Designing a helical minibinder against a KTSC domain

A binder for this site had to cover aromatic rings and other nonpolar groups while also accommodating nearby hydroxyls and carboxylates, which are costly to strip of water. The target was a KTSC domain-containing protein from an Acidobacteriota bacterium, possibly a single domain of it, and the binder was a 91-residue miniprotein. Nothing here rests on a binding measurement: all structures and effects were predicted.

Target sequence: MRLGTVTGSSLIKKVGFLGSQASQGTLRIEFYDTTLDFQKVPYQILRGLVTAKDKSAYYFKHIYGKFDYKEI

Starting binder: GEEEFLKEFKKFLKKLSKRELVVVLLRFLHALGRAGIDPEELKSLAKEFIKLEHSSKEEFREFIEQVAERYPDIFERFFRDFRRRRRRRLQ

Here is the predicted structure of the unmutated complex.
Amino acid sequence: MRLGTVTGSSLIKKVGFLGSQASQGTLRIEFYDTTLDFQKVPYQILRGLVTAKDKSAYYFKHIYGKFDYKEI
Amino acid sequence: GEEEFLKEFKKFLKKLSKRELVVVLLRFLHALGRAGIDPEELKSLAKEFIKLEHSSKEEFREFIEQVAERYPDIFERFFRDFRRRRRRRLQ
């Protein structure tokens, strides 16, 4: 999985997605100290995270607690 | 005991940069979520995190300490696991 650097976030360093843009996939979020793989995430969640002006708010509202995840 | 554990945590936090403090609280919030605390309380804590992300390092650190005092059992397990991981990396 290739990771793209995001800007404007003190929390999130890089994001990546493995799966179909038409369905669900694994969303990888690299924080500065840890990386989490969120399972069965709709592609639109990735797009929302990338385009959000406040990525920390987006993360806590739409991702955290909404999908199972594994720490890498 | 518990007072010594919290005292050690406070000393540890004083050594961290603002960015490192942000990561510590993020990991702690994840631990709180896995422990199943009230979803409304978790939302409130996340809201404070977002607000304080742009505040002074000292204000952010104090917030982490307040959360630890509010959830002492979850905090104790969280910090014990956190120290175990750091010691393993230093090997």
């Amino acid at each position: 999985m290739r990771l793209g650097t995001v800007t404007g976030s003190s929390l999130i360093k890089k994001v990546g997605f493995l799966g179909s843009q038409a369905s669900q996939g694994t969303l990888r979020i690299e924080f500065y100290d840890t990386t989490l793989d969120f399972q069965k995430v709709p592609y639109q969640i990735l797009r929302g995270l990338v385009t959000a002006k406040d990525k920390s708010a987006y993360y806590f509202k739409h991702i955290y607690g909404k999908f199972d995840y594994k720490e890498i | 005991g518990e007072e010594e554990f919290l005292k050690e945590f406070k000393k540890f936090l004083k050594k961290l940069s603002k960015r490192e403090l942000v990561v510590v609280l993020l990991r702690f919030l994840h631990a709180l979520g896995r422990a199943g605390i009230d979803p409304e309380e978790l939302k409130s804590l996340a809201k404070e995190f977002i607000k304080l992300e742009h505040s002074s390092k000292e204000e952010f650190r104090e917030f982490i300490e307040q959360v630890a005092e509010r959830y002492p059992d979850i905090f104790e397990r969280f910090f014990r696991d956190f120290r175990r991981r750091r010691r393993r990396r230093l090997q």

In the starting model, the binder's helices 2 and 3 faced target Leu11, Phe31, Phe60 and Tyr64, while arginines from helices 2 and 5 paired with target Asp33 and Glu71. Every swap below was made in the binder, and each mutant was built on the running best and compared with it.

1. Leu26Glu, His30Arg, Glu53Asp and Arg89Tyr together decreased predicted affinity. The mutant had no reliable docked position. In helix 2, Leu26 had rested against target Leu11, Phe31 and Phe60, and His30 had hydrogen-bonded to target Tyr59. Burying a carboxylate in that nonpolar patch was plausibly costly, but the other swaps also disturbed polar contacts, so the cause remained open. The starting design stayed in place.

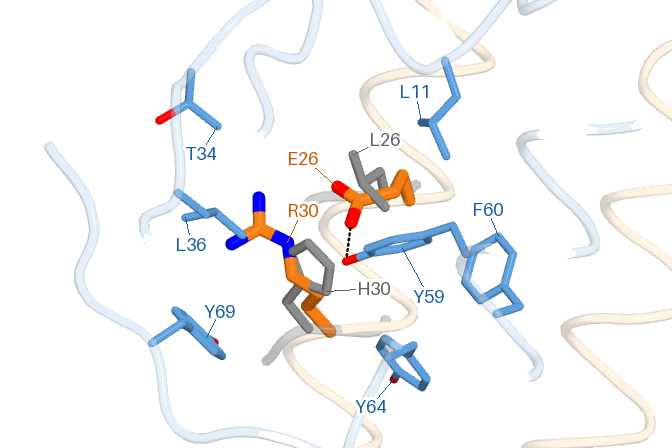
His30Arg and Leu26Glu near target Leu11, Tyr59, Phe60 and Tyr64, with old side chains gray, new ones orange and target residues blue. Throughout, dashed lines are the polar contacts of just the one model drawn; the text follows the consensus of the predictions, so the two can differ.

2. The mutant with Arg27Phe, Glu53Asp and Arg89His was inferior by the score and was dropped. Its placement on the target was uncertain. Arg27 had formed salt bridges with target Asp33 and Glu71, and Arg89 with Asp33. Replacing both arginines may have left these acids without partners, although the shorter Asp53 could also have missed the target serines that Glu53 had reached.

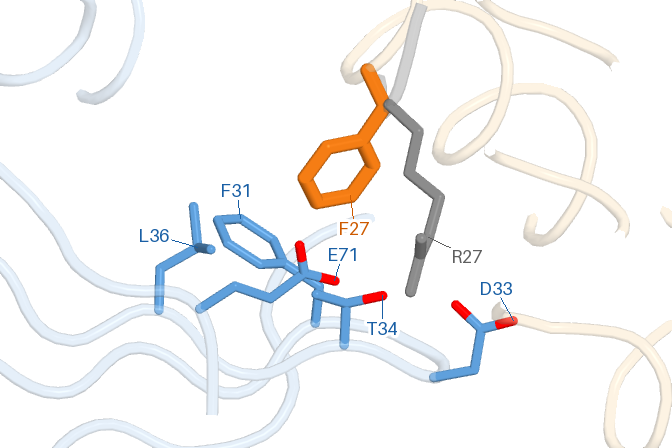
Arg27Phe beside target Phe31, Asp33, Thr34 and Glu71.

3. Combining Arg19Gly, Leu29Tyr, Glu53Pro and Arg85Gln lowered predicted affinity. No dependable complex emerged, and the swaps were discarded. Glu53, in helix 3, had hydrogen-bonded to target Ser10 and Ser56; proline cannot do so through its side chain and, like glycine, tends to destabilize helices. Arg19 had also touched target Tyr32, Leu29 had met Phe60, and Arg85 had paired with Glu71, leaving several possible causes.

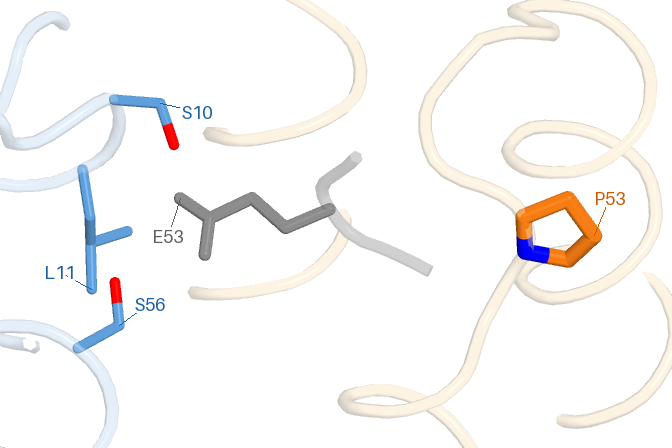
Glu53Pro, laid onto the earlier design's pose, near target Ser10, Leu11 and Ser56.

4. With Leu26Ile, Arg34Leu and Ile50Thr, predicted affinity decreased. The binding geometry was again unresolved. Leucine could not replace the hydrogen bond from Arg34 to target Tyr69, and threonine brought a hydroxyl to where Ile50 had covered target Ser56, Ala57 and Phe60. Either change, or the altered branching at 26, might have mattered. None was kept.

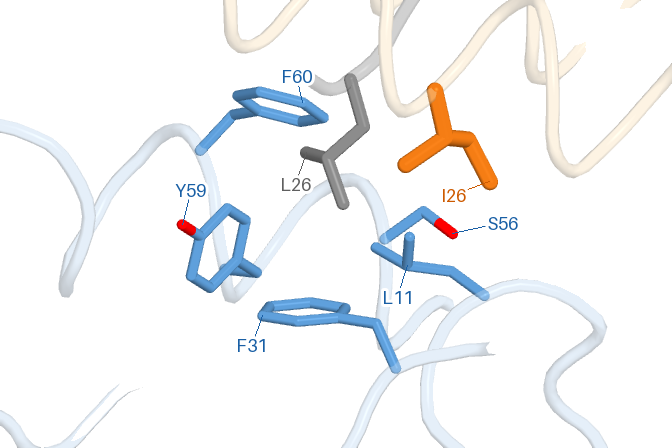
Leu26Ile among target Leu11, Phe31, Tyr59 and Phe60.

5. Leu90Asn left predicted affinity essentially unchanged. Neither side chain made lasting contact with the target from this spot at the end of helix 5, which probably explained the tolerance. Elsewhere, binder Glu53 lost its packing against target Ser10. The starting design remained the running best.

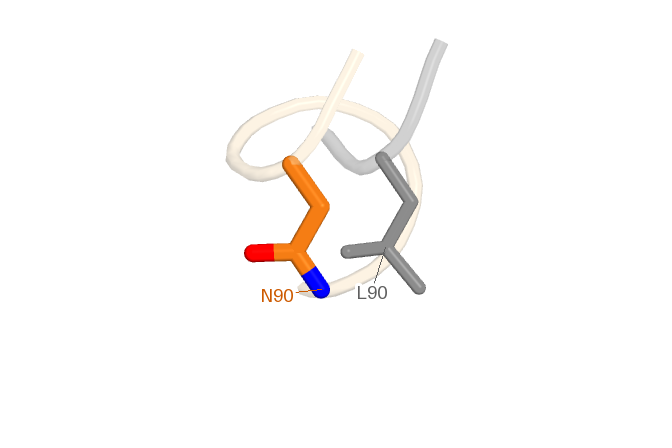
Leu90Asn, with no target residue close enough to be drawn.

6. Leu26Met, Arg27Trp, Ala46Phe and Arg85Tyr gave a mutant that was inferior by the score. It could not be docked with confidence and was set aside. Both arginines that had paired with target Glu71 became neutral aromatics, and a large ring replaced the methyl group that Ala46 had presented to target Phe60. Lost charge pairing and crowding were both reasonable suspects.

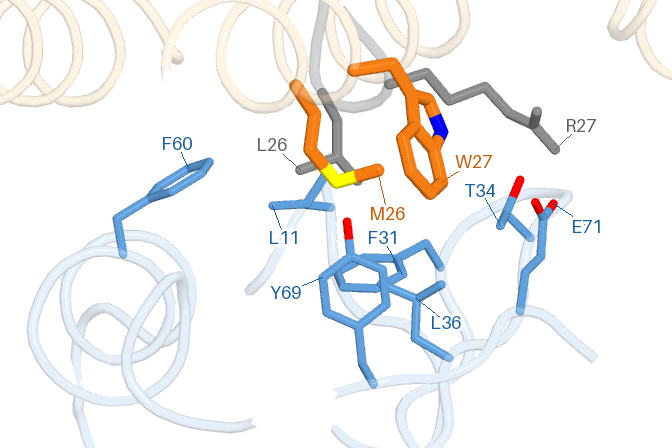
Leu26Met and Arg27Trp near target Leu11, Phe31, Thr34, Phe60 and Glu71.

7. Val22Ile, Ala46Ser, Ile50Val and Pro72Ala increased predicted affinity, and all four entered the running best. Ile22 only grazed target Ser10 and Leu11, as valine had. In helix 3, Ser46 still met target Phe60, while the shorter Val50 kept Ser56 and Ala57 but released Phe60. Binder His30 gained packing on target Phe31 and lost a backbone hydrogen bond to Tyr64. Ala72, away from the interface, may have steadied helix 5, but no swap could be credited individually.

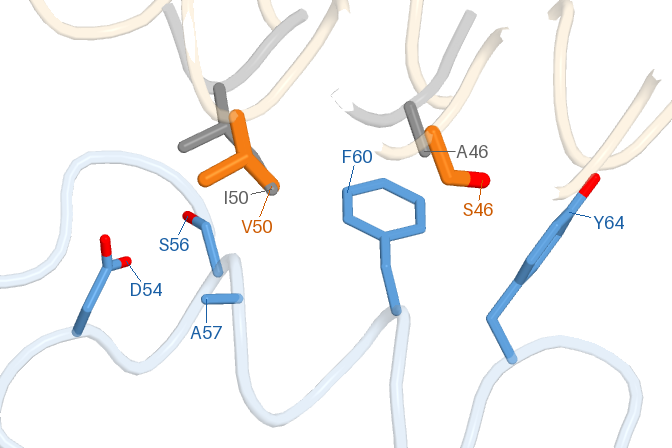
Ile50Val and Ala46Ser facing target Ser56, Ala57 and Phe60.

8. The swaps Leu29Lys, Ser46Ala and Phe49Leu sharply decreased predicted affinity and were rejected. The model gave no trustworthy arrangement of the two chains. Leu29 had lain against target Phe60 and Tyr64, and Phe49 against Leu11 and Phe60. Since alanine at 46 merely restored the starting residue, suspicion fell on the new charge at 29 and the missing ring at 49.

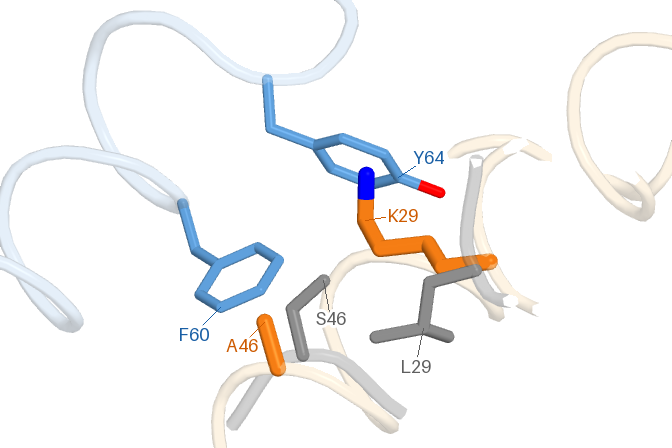
Leu29Lys and Ser46Ala, laid onto the earlier design's pose, beside target Phe60 and Tyr64.

9. Val23Ala, Gly33Arg and His54Lys produced a mutant superior by the score, which became the running best. Gly33 had scarcely reached target Tyr64, whereas arginine extended along both Tyr64 and Gly65. Binder Lys54 turned a marginal contact with target Asp54 into a salt bridge, and Ala23 preserved the packing on target Asp33. The added contacts plausibly outweighed a lost hydrogen bond from binder Glu53 to target Ser10, though their separate contributions were unknown.

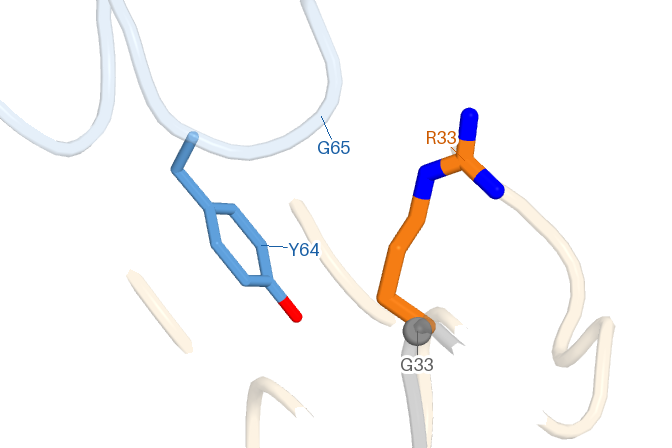
Gly33Arg beside target Tyr64 and Gly65.

10. Leu29Arg alone caused a large decrease in predicted affinity, and leucine was retained. With no credible pose, the arginine's contacts could not be read. Leucine had fitted against target Phe60 and Tyr64, with its backbone hydrogen-bonded to Tyr64. A long, charged group probably suited this aromatic surface poorly, consistent with the lysine in mutant 8.

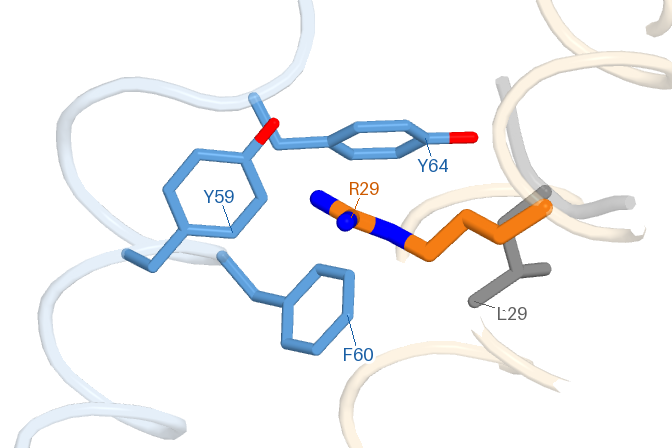
Leu29Arg, laid onto the earlier design's pose, near target Tyr59, Phe60 and Tyr64.

11. Leu26Val, Arg33Pro, Phe49Leu and Arg85His proved inferior by the score and were not adopted. Val26 kept target Leu11 and Phe31 but lost Phe60, while Leu49 retained both of phenylalanine's partners. Pro33 only brushed target Tyr64 and may have strained helix 2, and His85 gave up the salt bridge to target Glu71. Binder Arg34 and Lys54 also lost their polar links, and new contacts from His30 and Val50 apparently did not compensate.

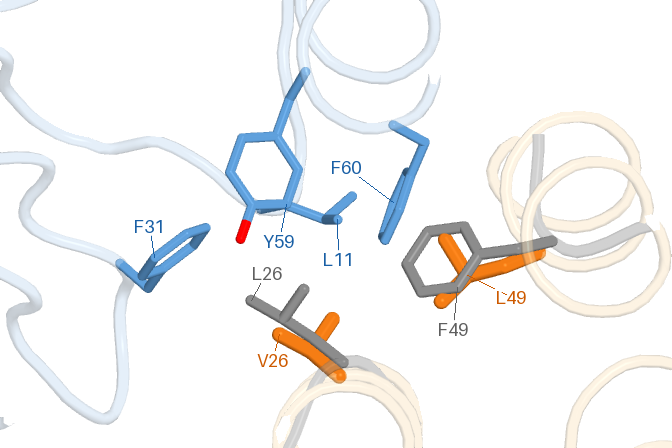
Leu26Val and Phe49Leu among target Leu11, Phe31, Tyr59 and Phe60.

12. Predicted affinity increased with Val24Leu, which was carried forward. Neither residue touched the target consistently. Elsewhere, binder Val50 regained target Phe60, and Arg89 lost a hydrogen bond to the backbone of target Asp33. These shifts did not clearly explain the gain; leucine's greater preference for helices may have helped helix 2.

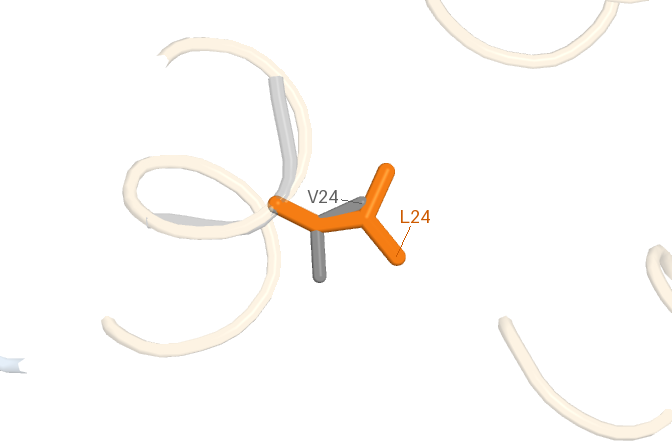
Val24Leu, with no target residue close enough to be drawn.

13. Phe49Val was far inferior by the score, so phenylalanine stayed. The complex no longer had a well-defined geometry. The ring had spanned target Leu11 and Phe60 from helix 3. Valine was nonpolar too, but probably too short to fill that space, whereas the longer leucine in mutant 11 had still reached both.

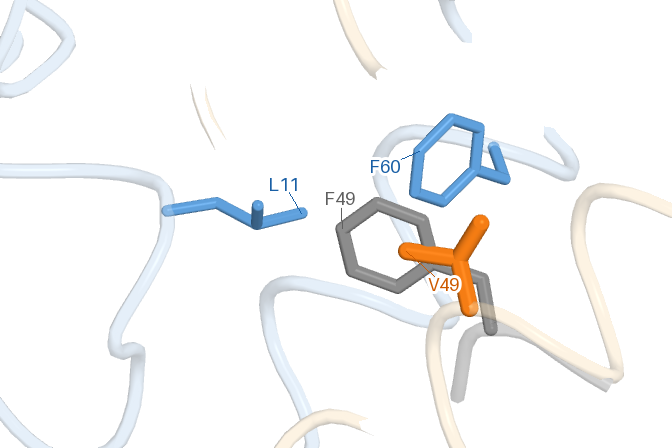
Phe49Val opposite target Leu11 and Phe60.

14. Introducing Arg19Lys, Arg27Gln, Arg33Leu and Phe49Tyr decreased predicted affinity, leaving the running best as it was. Lys19 still lay on target Tyr32. Gln27 hydrogen-bonded to target Asp33 but lacked arginine's salt bridge to Glu71. Leu33 preserved the packing on target Tyr64 and Gly65 without the hydrogen bond to the Gly65 backbone, and Tyr49 held Phe60 but lost Leu11. These losses may have added up, despite a salt bridge gained between binder Arg89 and target Asp33.

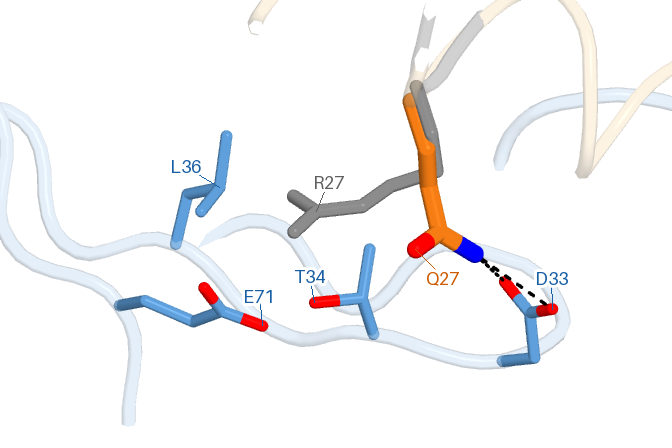
Arg27Gln near target Asp33, Thr34 and Glu71.

15. Arg19Ile, Arg33Gln, Ser46Phe and Val50Trp brought a steep decrease in predicted affinity and were abandoned. No convincing docking was found. The compact Ser46 and Val50 had sat against target Phe60, with Val50 also on Ser56 and Ala57. Two large rings there probably crowded the target's helical surface, although the removal of two contacting arginines prevented a firm assignment.

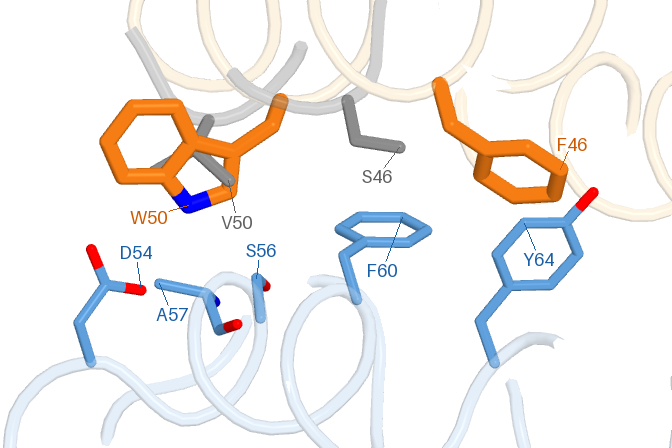
Val50Trp and Ser46Phe facing target Ser56, Ala57, Phe60 and Tyr64.

16. The mutant carrying Arg19His, Arg27Ile and Leu29Met was markedly inferior by the score and was not kept. His19 added target Ser10 to the existing Tyr32 contact, and Met29 reproduced leucine's contacts with Phe60 and Tyr64. Ile27 retained only target Thr34, losing Asp33 and the Glu71 salt bridge. That was the clearest loss, but the contacts alone did not establish why the decrease was so large.

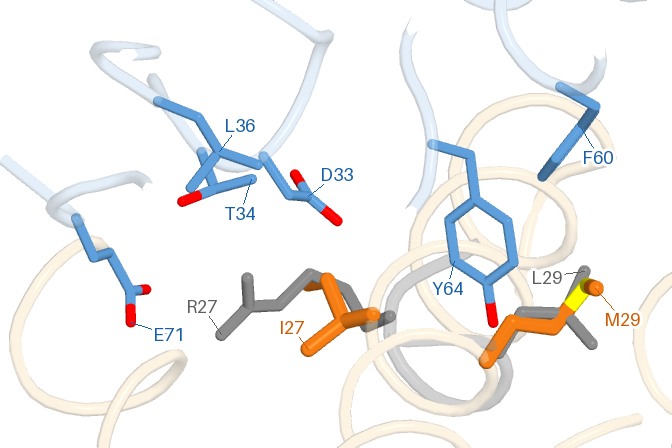
Arg27Ile and Leu29Met near target Asp33, Thr34, Phe60, Tyr64 and Glu71.

17. Leu26Ala increased predicted affinity and joined the running best. Alanine made only glancing contact with target Leu11 and Phe60 and none with Phe31. Meanwhile, binder Arg27 gained target Phe31, His30 gained Phe38, and Arg89 recovered its hydrogen bond to the Asp33 backbone. The Arg27 salt bridge to target Glu71 disappeared, as did the contacts of Phe49 with Leu11 and Val50 with Phe60, so these were evidently dispensable here. The smaller side chain may have let helix 2 settle more favorably.

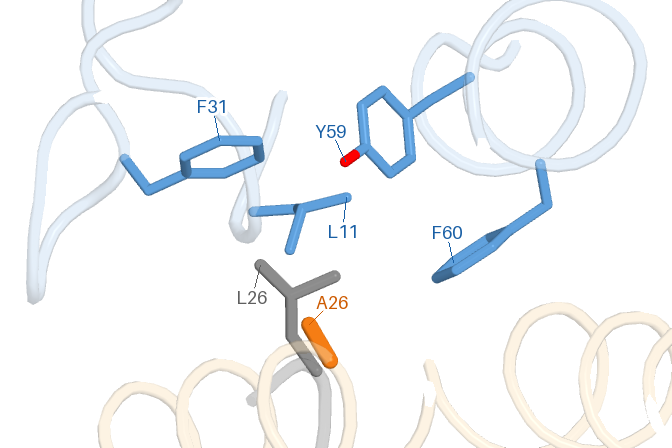
Leu26Ala among target Leu11, Phe31, Tyr59 and Phe60.

18. Glu20Asp made no appreciable difference to predicted affinity, and glutamate stayed. The swap shortened a helix 2 side chain while conserving its charge, and neither version made persistent contact with the target.

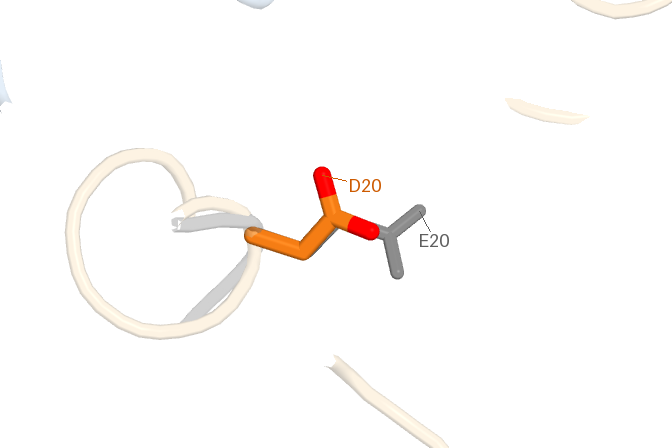
Glu20Asp, with no target residue close enough to be drawn.

The overall best was mutant 17, far superior to the start by the score and with a confidently modelled interface. It carried Val22Ile, Val23Ala, Val24Leu, Leu26Ala, Gly33Arg, Ala46Ser, Ile50Val, His54Lys and Pro72Ala.

Final binder: GEEEFLKEFKKFLKKLSKRELIALLARFLHALRRAGIDPEELKSLSKEFVKLEKSSKEEFREFIEQVAERYADIFERFFRDFRRRRRRRLQ

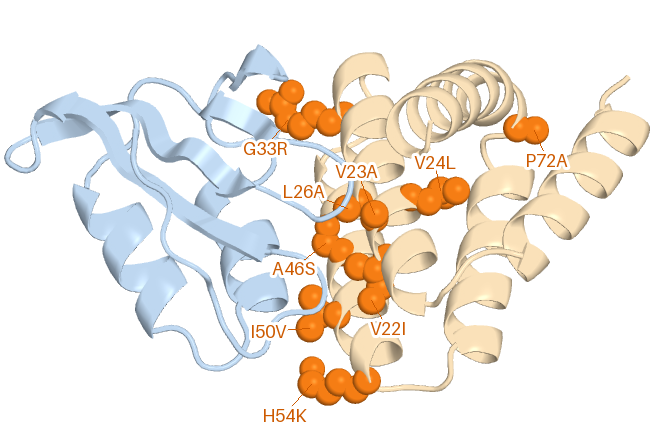
The whole final complex, with the target pale blue, the binder pale orange and side chains that differ from the start shown as orange spheres.

The predictions favored an interface centered on target Phe60 and Tyr64, with leucine at binder position 29 and phenylalanine at 49. Leu42 also covered Tyr64, and His30 packed among target Phe38, Tyr64 and Tyr69 while hydrogen-bonding to Tyr59 and Tyr69, though neither was varied alone. Small side chains were favored nearby: alanine at 26 on direct evidence, and Ser46 and Val50 as part of a group.

Around this center, the predictions favored basic binder residues: Arg27 paired with target Asp33, Arg85 with Glu71 and Lys54 with Asp54, while Arg33 reached Gly65, Arg34 reached Tyr69 and Arg89 reached the Asp33 backbone. Away from the target, they preferred leucine to valine at 24. They argued most clearly against arginine at 29 and valine at 49. On the weaker evidence of combined swaps, they also disfavored large rings at 46 and 50, prolines within the contacting helices, and neutral replacements for the arginines facing the target's acids.